The site on this target, a Rap1a immunity protein domain-containing protein from Pseudoxanthomonas, posed a problem of mixed chemistry. Its helices and loops set nonpolar side chains among charged and polar ones, and a binder had to cover such a surface without stranding polar groups away from both water and a partner.

The target sequence was: MLAAMTVVDGACALTVADYEAQRDSADPEVRIAQGIYLLGLGNGFTYANAALATGGQRPLYCAPPKLALNEDNYRRIIDEALRKAREDGRVRDEEPVELFLLIGLSRTFPCA

The starting design, an 85-residue minibinder with no confidently predicted pose on the target, was: NRLFSDEELEEMERRGRENLEEFFDFLEREGFDDLYDFFEGNERAANIMASMPLGPAFDAVTAQHGIPLSPEIRRKFAEFLKKLQ

Every structure and binding effect described here was computed, not measured. Each variant was made by mutating the best binder so far, called the parent.

When p.Glu8Asp was applied, binding was predicted to strengthen. With Glu8 in the binder's first helix there had been no reliable pose to inspect, whereas Asp8 formed a salt bridge with target Arg76. Both residues are acidic, so the gain probably came from geometry, with the shorter side chain placing its carboxylate better. This variant became the parent.

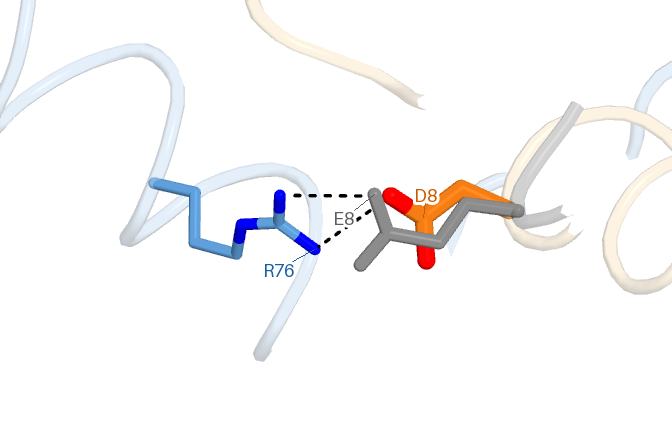
The p.Glu8Asp mutation beside target Arg76, with the old side chain in gray, the new one in orange and target residues in blue. Here and below, any dashes link polar atoms that lie close in one sampled model; the description keeps to bonds found in a majority of the models.

Next came p.Asn47Asp, and the result was a far tighter predicted binder than the parent. In the binder's third helix, Asn47 had rested against target Pro65; Asp47, similar in size but negatively charged, paired with target Lys66. Binder Glu13 gave up its own salt bridge to that lysine, while binder Arg44 settled against target Ala53 and Thr54. Position 47 seemed the better place from which to meet the lysine's charge, and the mutation was kept.

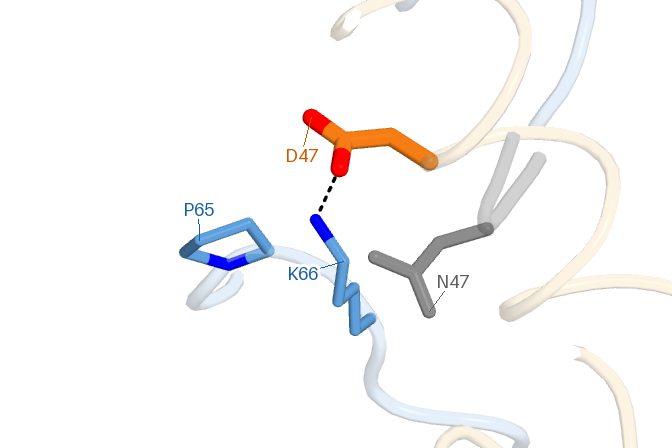
The p.Asn47Asp mutation with target Pro65 and Lys66.

The p.Asp8Asn mutation greatly impaired predicted binding. Asp8 had been paired with target Arg76, and with the neutral amide in its place no dependable pose emerged. Since Asn kept the size and Glu had kept the charge, this position appeared to need both.

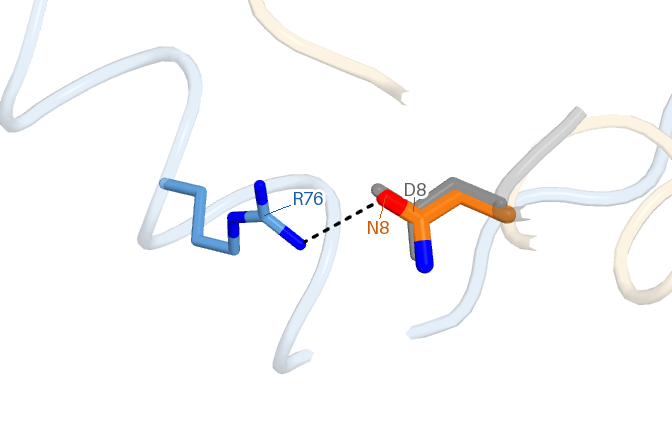
The p.Asp8Asn mutation with target Arg76.

The p.Glu13Lys + p.Ala50Gly + p.Pro53Ser + p.Gln64Met variant was built from the parent and was computed to be neither clearly stronger nor weaker. On the binder, Lys13 leaned on target Leu67, which Glu13 had only grazed, and Gly50 lost most of the alanine's contact with target Lys66. Ser53 traded proline's packing on target Leu39 and Asn43 for hydrogen bonds to Asn43. Met64 still lay against target Tyr47 but lacked glutamine's hydrogen bond. Gains and losses may have cancelled, and the parent stayed.

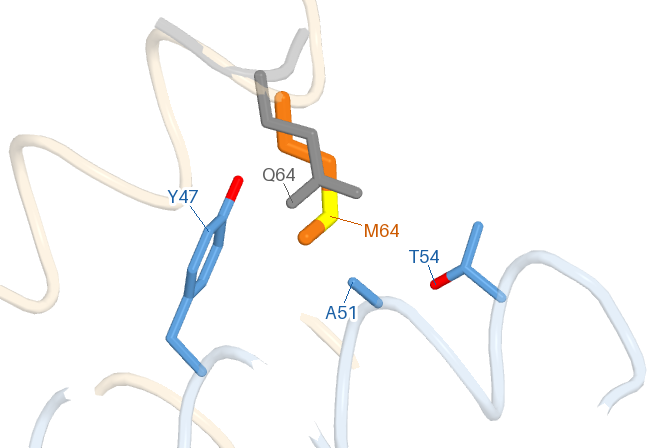
The p.Gln64Met mutation with target Tyr47, Ala51 and Thr54.

With p.Phe4Val, the modelled association weakened sharply. From the binder's N-terminal loop, Phe4 had lain against target Asn73, Arg76, Ile77, Thr108 and Phe109; valine reached only Thr108. Neighboring binder Leu3 also lost its hold on target Arg76 and Ile77. A small branched side chain apparently could not fill the space that the ring had occupied.

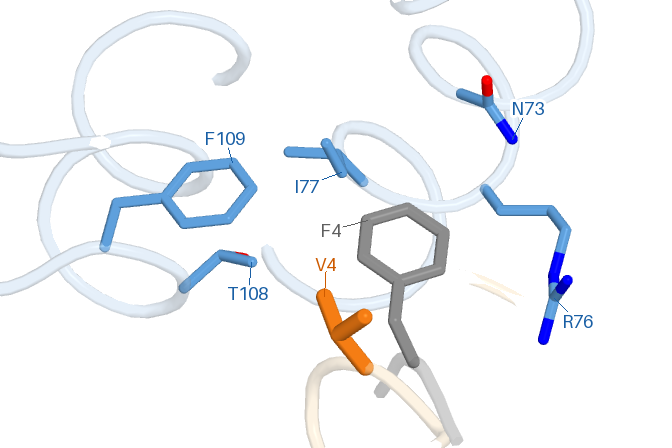
The p.Phe4Val mutation among target Asn73, Arg76, Ile77, Thr108 and Phe109.

The mutation p.Arg44Asp gave a much looser predicted binder. Arg44, in the binder's third helix, had packed against target Ala53 and Thr54 and hydrogen-bonded to the Ala53 backbone. Aspartate has neither that reach nor that donor, and in a shifted pose it lay against target Pro65. The salt bridge to target Lys66 passed from binder Asp47 back to Glu13, so the damage probably extended beyond the mutated residue.

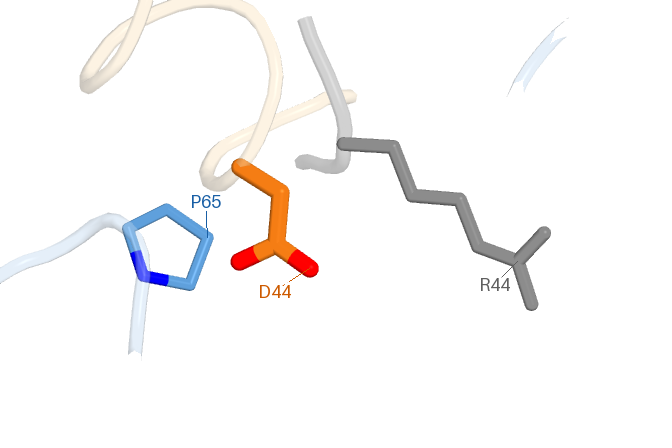
The p.Arg44Asp mutation near target Pro65, with the old binder laid onto the new pose.

The combination p.Leu20Phe + p.Ala50Ser + p.Ala60Val + p.Gln64Gly severely reduced predicted binding. In the parent, binder Leu20 and Ala50 had touched target Lys66, while Ala60 and Gln64, in the fourth helix, had packed against and hydrogen-bonded to target Tyr47. The variant had no trustworthy pose. Disturbing both patches may have been too much, but no single mutation could be blamed.

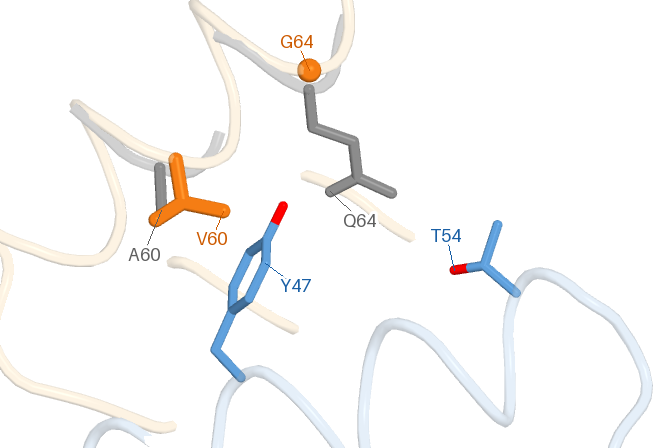
The p.Ala60Val and p.Gln64Gly mutations near target Tyr47 and Thr54, with the variant laid onto the parent's pose.

The p.Gly16Tyr variant was, by prediction, a weaker binder than its parent. Gly16, in the binder's first helix, had only brushed target Lys66 and Ala68. Tyrosine packed against target Lys66 and Leu67, but binder Leu20 and Ala50 lost their contacts with the lysine. The added bulk seemed to displace existing packing.

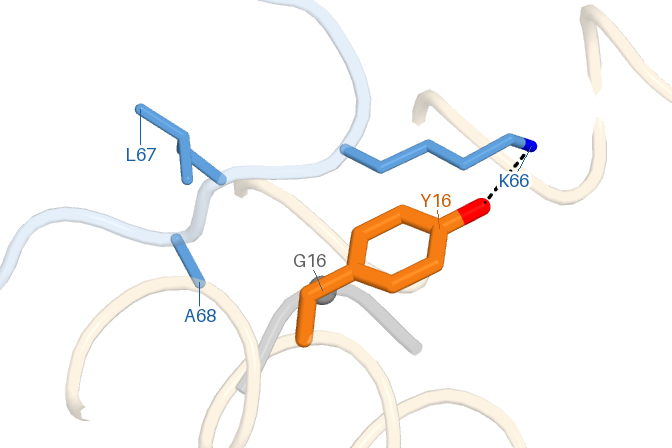
The p.Gly16Tyr mutation with target Lys66, Leu67 and Ala68.

When p.Ala50Leu was introduced, predicted binding fell steeply. Binder Ala50 had sat against target Lys66, whereas leucine found no lasting contact in the altered pose. The salt bridge from binder Asp47 disappeared, and binder Glu43 paired with the lysine instead. Glycine had been tolerated here alongside other mutations, which suggested that this third-helix position had room only for a small residue.

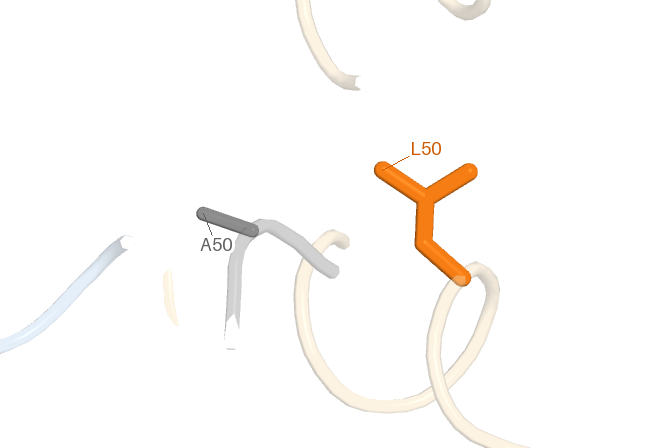
The p.Ala50Leu mutation, with the old binder laid onto the new pose and no target residue near enough to draw.

Together, p.Leu3Gly + p.Phe4His + p.Leu9Pro + p.Ile48Glu produced a far looser binder in the model, with no reliable pose. Binder Leu3 and Phe4 had covered the surface around target Arg76 and Ile77, binder Ile48 had packed against target Tyr47 and Ala50, and binder Leu9 had skimmed target Leu67 and Phe109. Lost nonpolar surface and a proline within the first helix were both plausible causes, but their effects could not be separated.

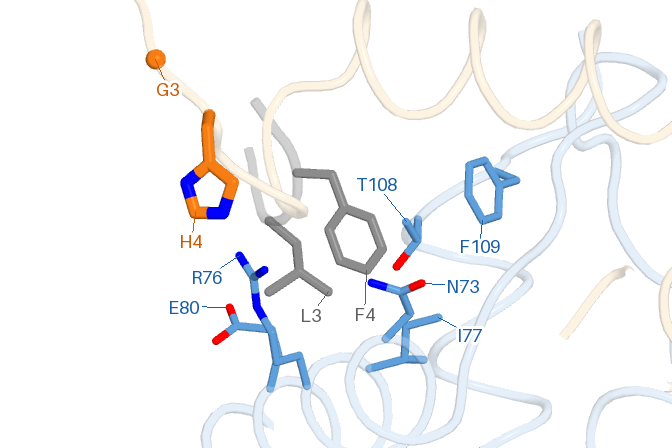
The p.Phe4His and p.Leu3Gly mutations near target Asn73, Arg76, Ile77, Glu80, Thr108 and Phe109, with the variant laid onto the parent's pose.

The p.Asp47Met mutation strongly impaired computed binding. Methionine still touched target Lys66 but could not replace the aspartate's salt bridge. Binder Glu43 took up the pairing, and binder Arg44 lost its packing on target Ala53 and Thr54. Taken with the earlier asparagine, this pointed to a need for negative charge at binder position 47 itself.

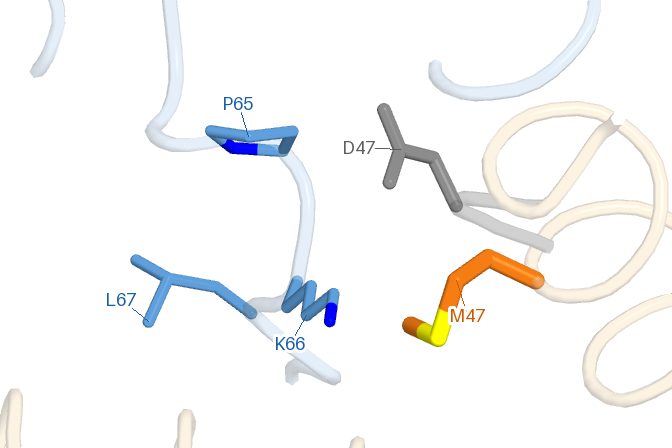
The p.Asp47Met mutation with target Pro65, Lys66 and Leu67.

Built from the same parent, the p.Phe4Met variant was expected to bind far more weakly. Where binder Phe4 had nestled between target Ile77, Phe109 and their neighbors, methionine yielded no credible pose. It is large and nonpolar but flexible, so the site probably favored the flat, rigid shape of the ring.

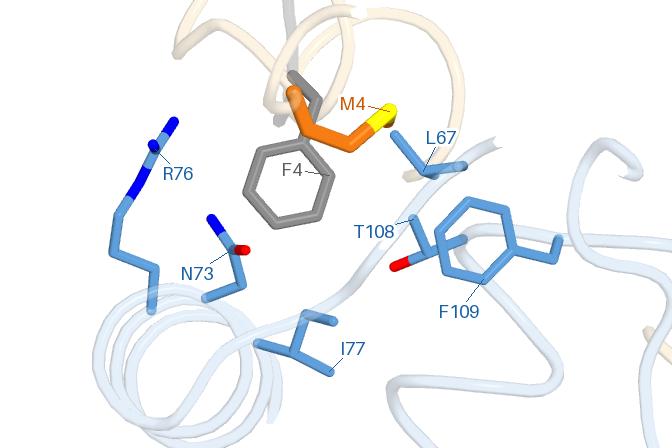
The p.Phe4Met mutation among target Leu67, Asn73, Arg76, Ile77, Thr108 and Phe109.

On applying p.Leu3Glu + p.Met12Tyr + p.Leu20Met + p.Arg44Met, predicted binding weakened greatly and the pose became uncertain. Binder Met12 had packed against target Leu67, Leu69 and Asn73, with a backbone hydrogen bond to Ala68, and tyrosine may have crowded that spot. Binder Glu3 put an acid where leucine had touched target Ile77 and Glu80. The contacts of binder Leu20 with target Lys66, and of binder Arg44 with target Ala53, were also at stake, leaving the cause unresolved.

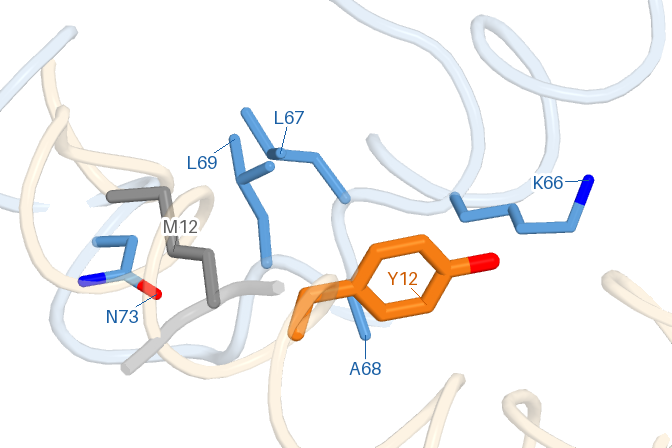
The p.Met12Tyr mutation near target Lys66, Leu67, Ala68, Leu69 and Asn73, with the variant laid onto the parent's pose.

The set p.Glu13Asp + p.Arg15Trp + p.Arg44Thr + p.Gln64Glu gave a much looser predicted binder, without a dependable pose. Binder Glu13 had hardly engaged the target, but the others had made hydrogen bonds: Arg15 to target Ala68 and Asn73, Arg44 to target Ala53, and Gln64 to target Tyr47. Their replacements differed in reach or donor groups, which may collectively have explained the loss.

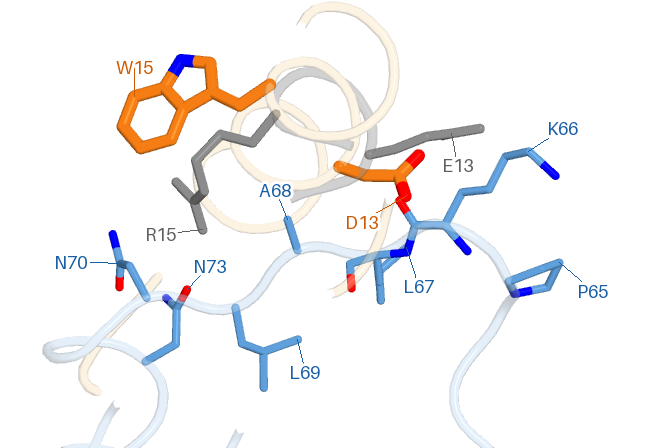
The p.Arg15Trp and p.Glu13Asp mutations beside target residues Pro65 through Asn70 and Asn73, with the variant laid onto the parent's pose.

The combination p.Asp6Glu + p.Leu9Met + p.Met52Ala + p.Ala60Gly improved predicted binding. Binder position 6 made no stable contact before or after. In the first helix, Met9 packed against target Pro64, Leu67 and Phe109, where leucine had barely reached the latter two. In a binder loop, Ala52 kept methionine's contacts with target Asn43 and Thr46 and added Tyr47, while binder Gly60 and Gln64 largely withdrew from that tyrosine. Better nonpolar fit was a plausible reason, though no mutation was tested alone. This variant became the parent.

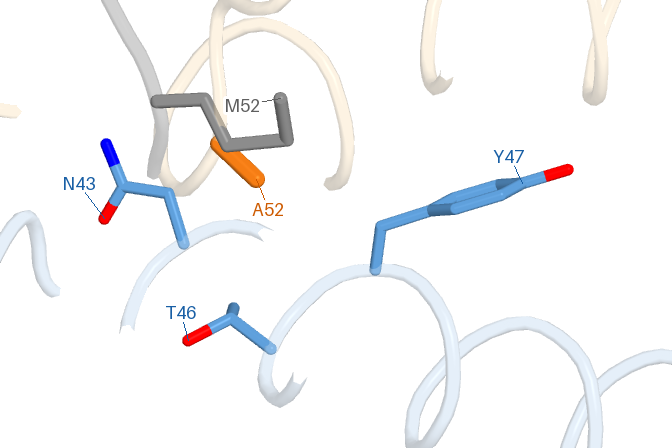
The p.Met52Ala mutation with target Asn43, Thr46 and Tyr47.

The p.Arg15Ile variant, made from this new parent, was modelled as a far weaker binder. From the binder's first helix, Arg15 had hydrogen-bonded to target Asn73 and the Ala68 backbone while packing against Ala68 and Asn70. Isoleucine kept only the packing on Ala68, and binder Arg17 came close to the like-charged target Lys66. This polar patch seemed to call for a long hydrogen-bond donor.

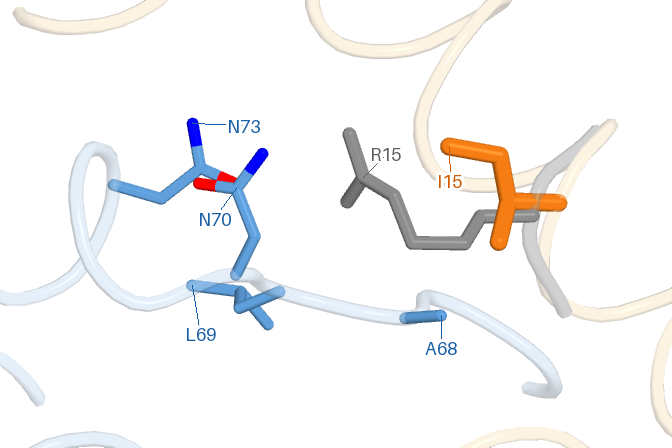
The p.Arg15Ile mutation with target Ala68, Leu69, Asn70 and Asn73.

When p.Phe4His was applied alone, predicted binding dropped sharply. Binder Phe4 had still occupied its site by target Ile77 and Phe109, and histidine left no convincing pose. Its ring is aromatic but smaller and more polar, so flatness alone apparently did not suffice.

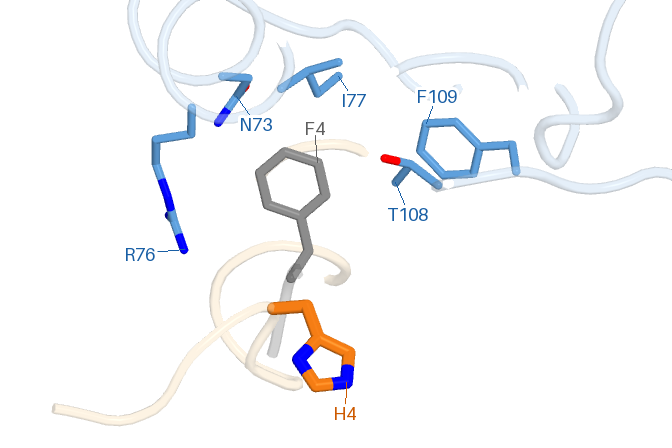
The p.Phe4His mutation near target Asn73, Arg76, Ile77, Thr108 and Phe109, with the variant laid onto the parent's pose.

The best design overall carried p.Asp6Glu + p.Glu8Asp + p.Leu9Met + p.Asn47Asp + p.Met52Ala + p.Ala60Gly. It had a confidently modelled interface and was predicted to bind far better than the starting design.

Its sequence was: NRLFSEEDMEEMERRGRENLEEFFDFLEREGFDDLYDFFEGNERAADIMASAPLGPAFDGVTAQHGIPLSPEIRRKFAEFLKKLQ

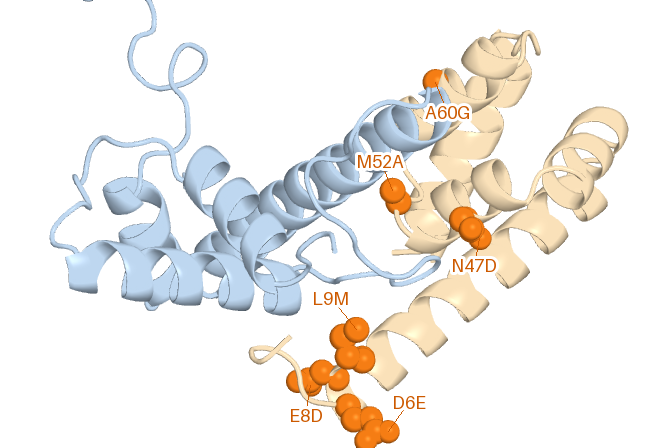
The whole final complex, with the target in pale blue, the binder in pale orange and side chains that differed from the start as orange spheres.

The predictions favored a binder with phenylalanine at position 4, against target Asn73, Arg76, Ile77, Thr108 and Phe109, and with aspartates at positions 8 and 47 to meet target Arg76 and Lys66. They also favored long hydrogen-bond donors: arginine at binder position 15 for target Ala68 and Asn73 and, less certainly, at position 44, where only aspartate was tried alone. Nonpolar packing completed the interface, though these residues were not tested singly: binder Leu3 on target Ile77, binder Met9 and Met12 around target Leu67, and binder Ile48, Ala52 and Ala57 on target Tyr47. The predictions argued against neutralizing either aspartate, lengthening the one at position 8, putting smaller, flexible or polar residues at position 4, and adding bulk at binder positions 16 and 50, beside target Lys66.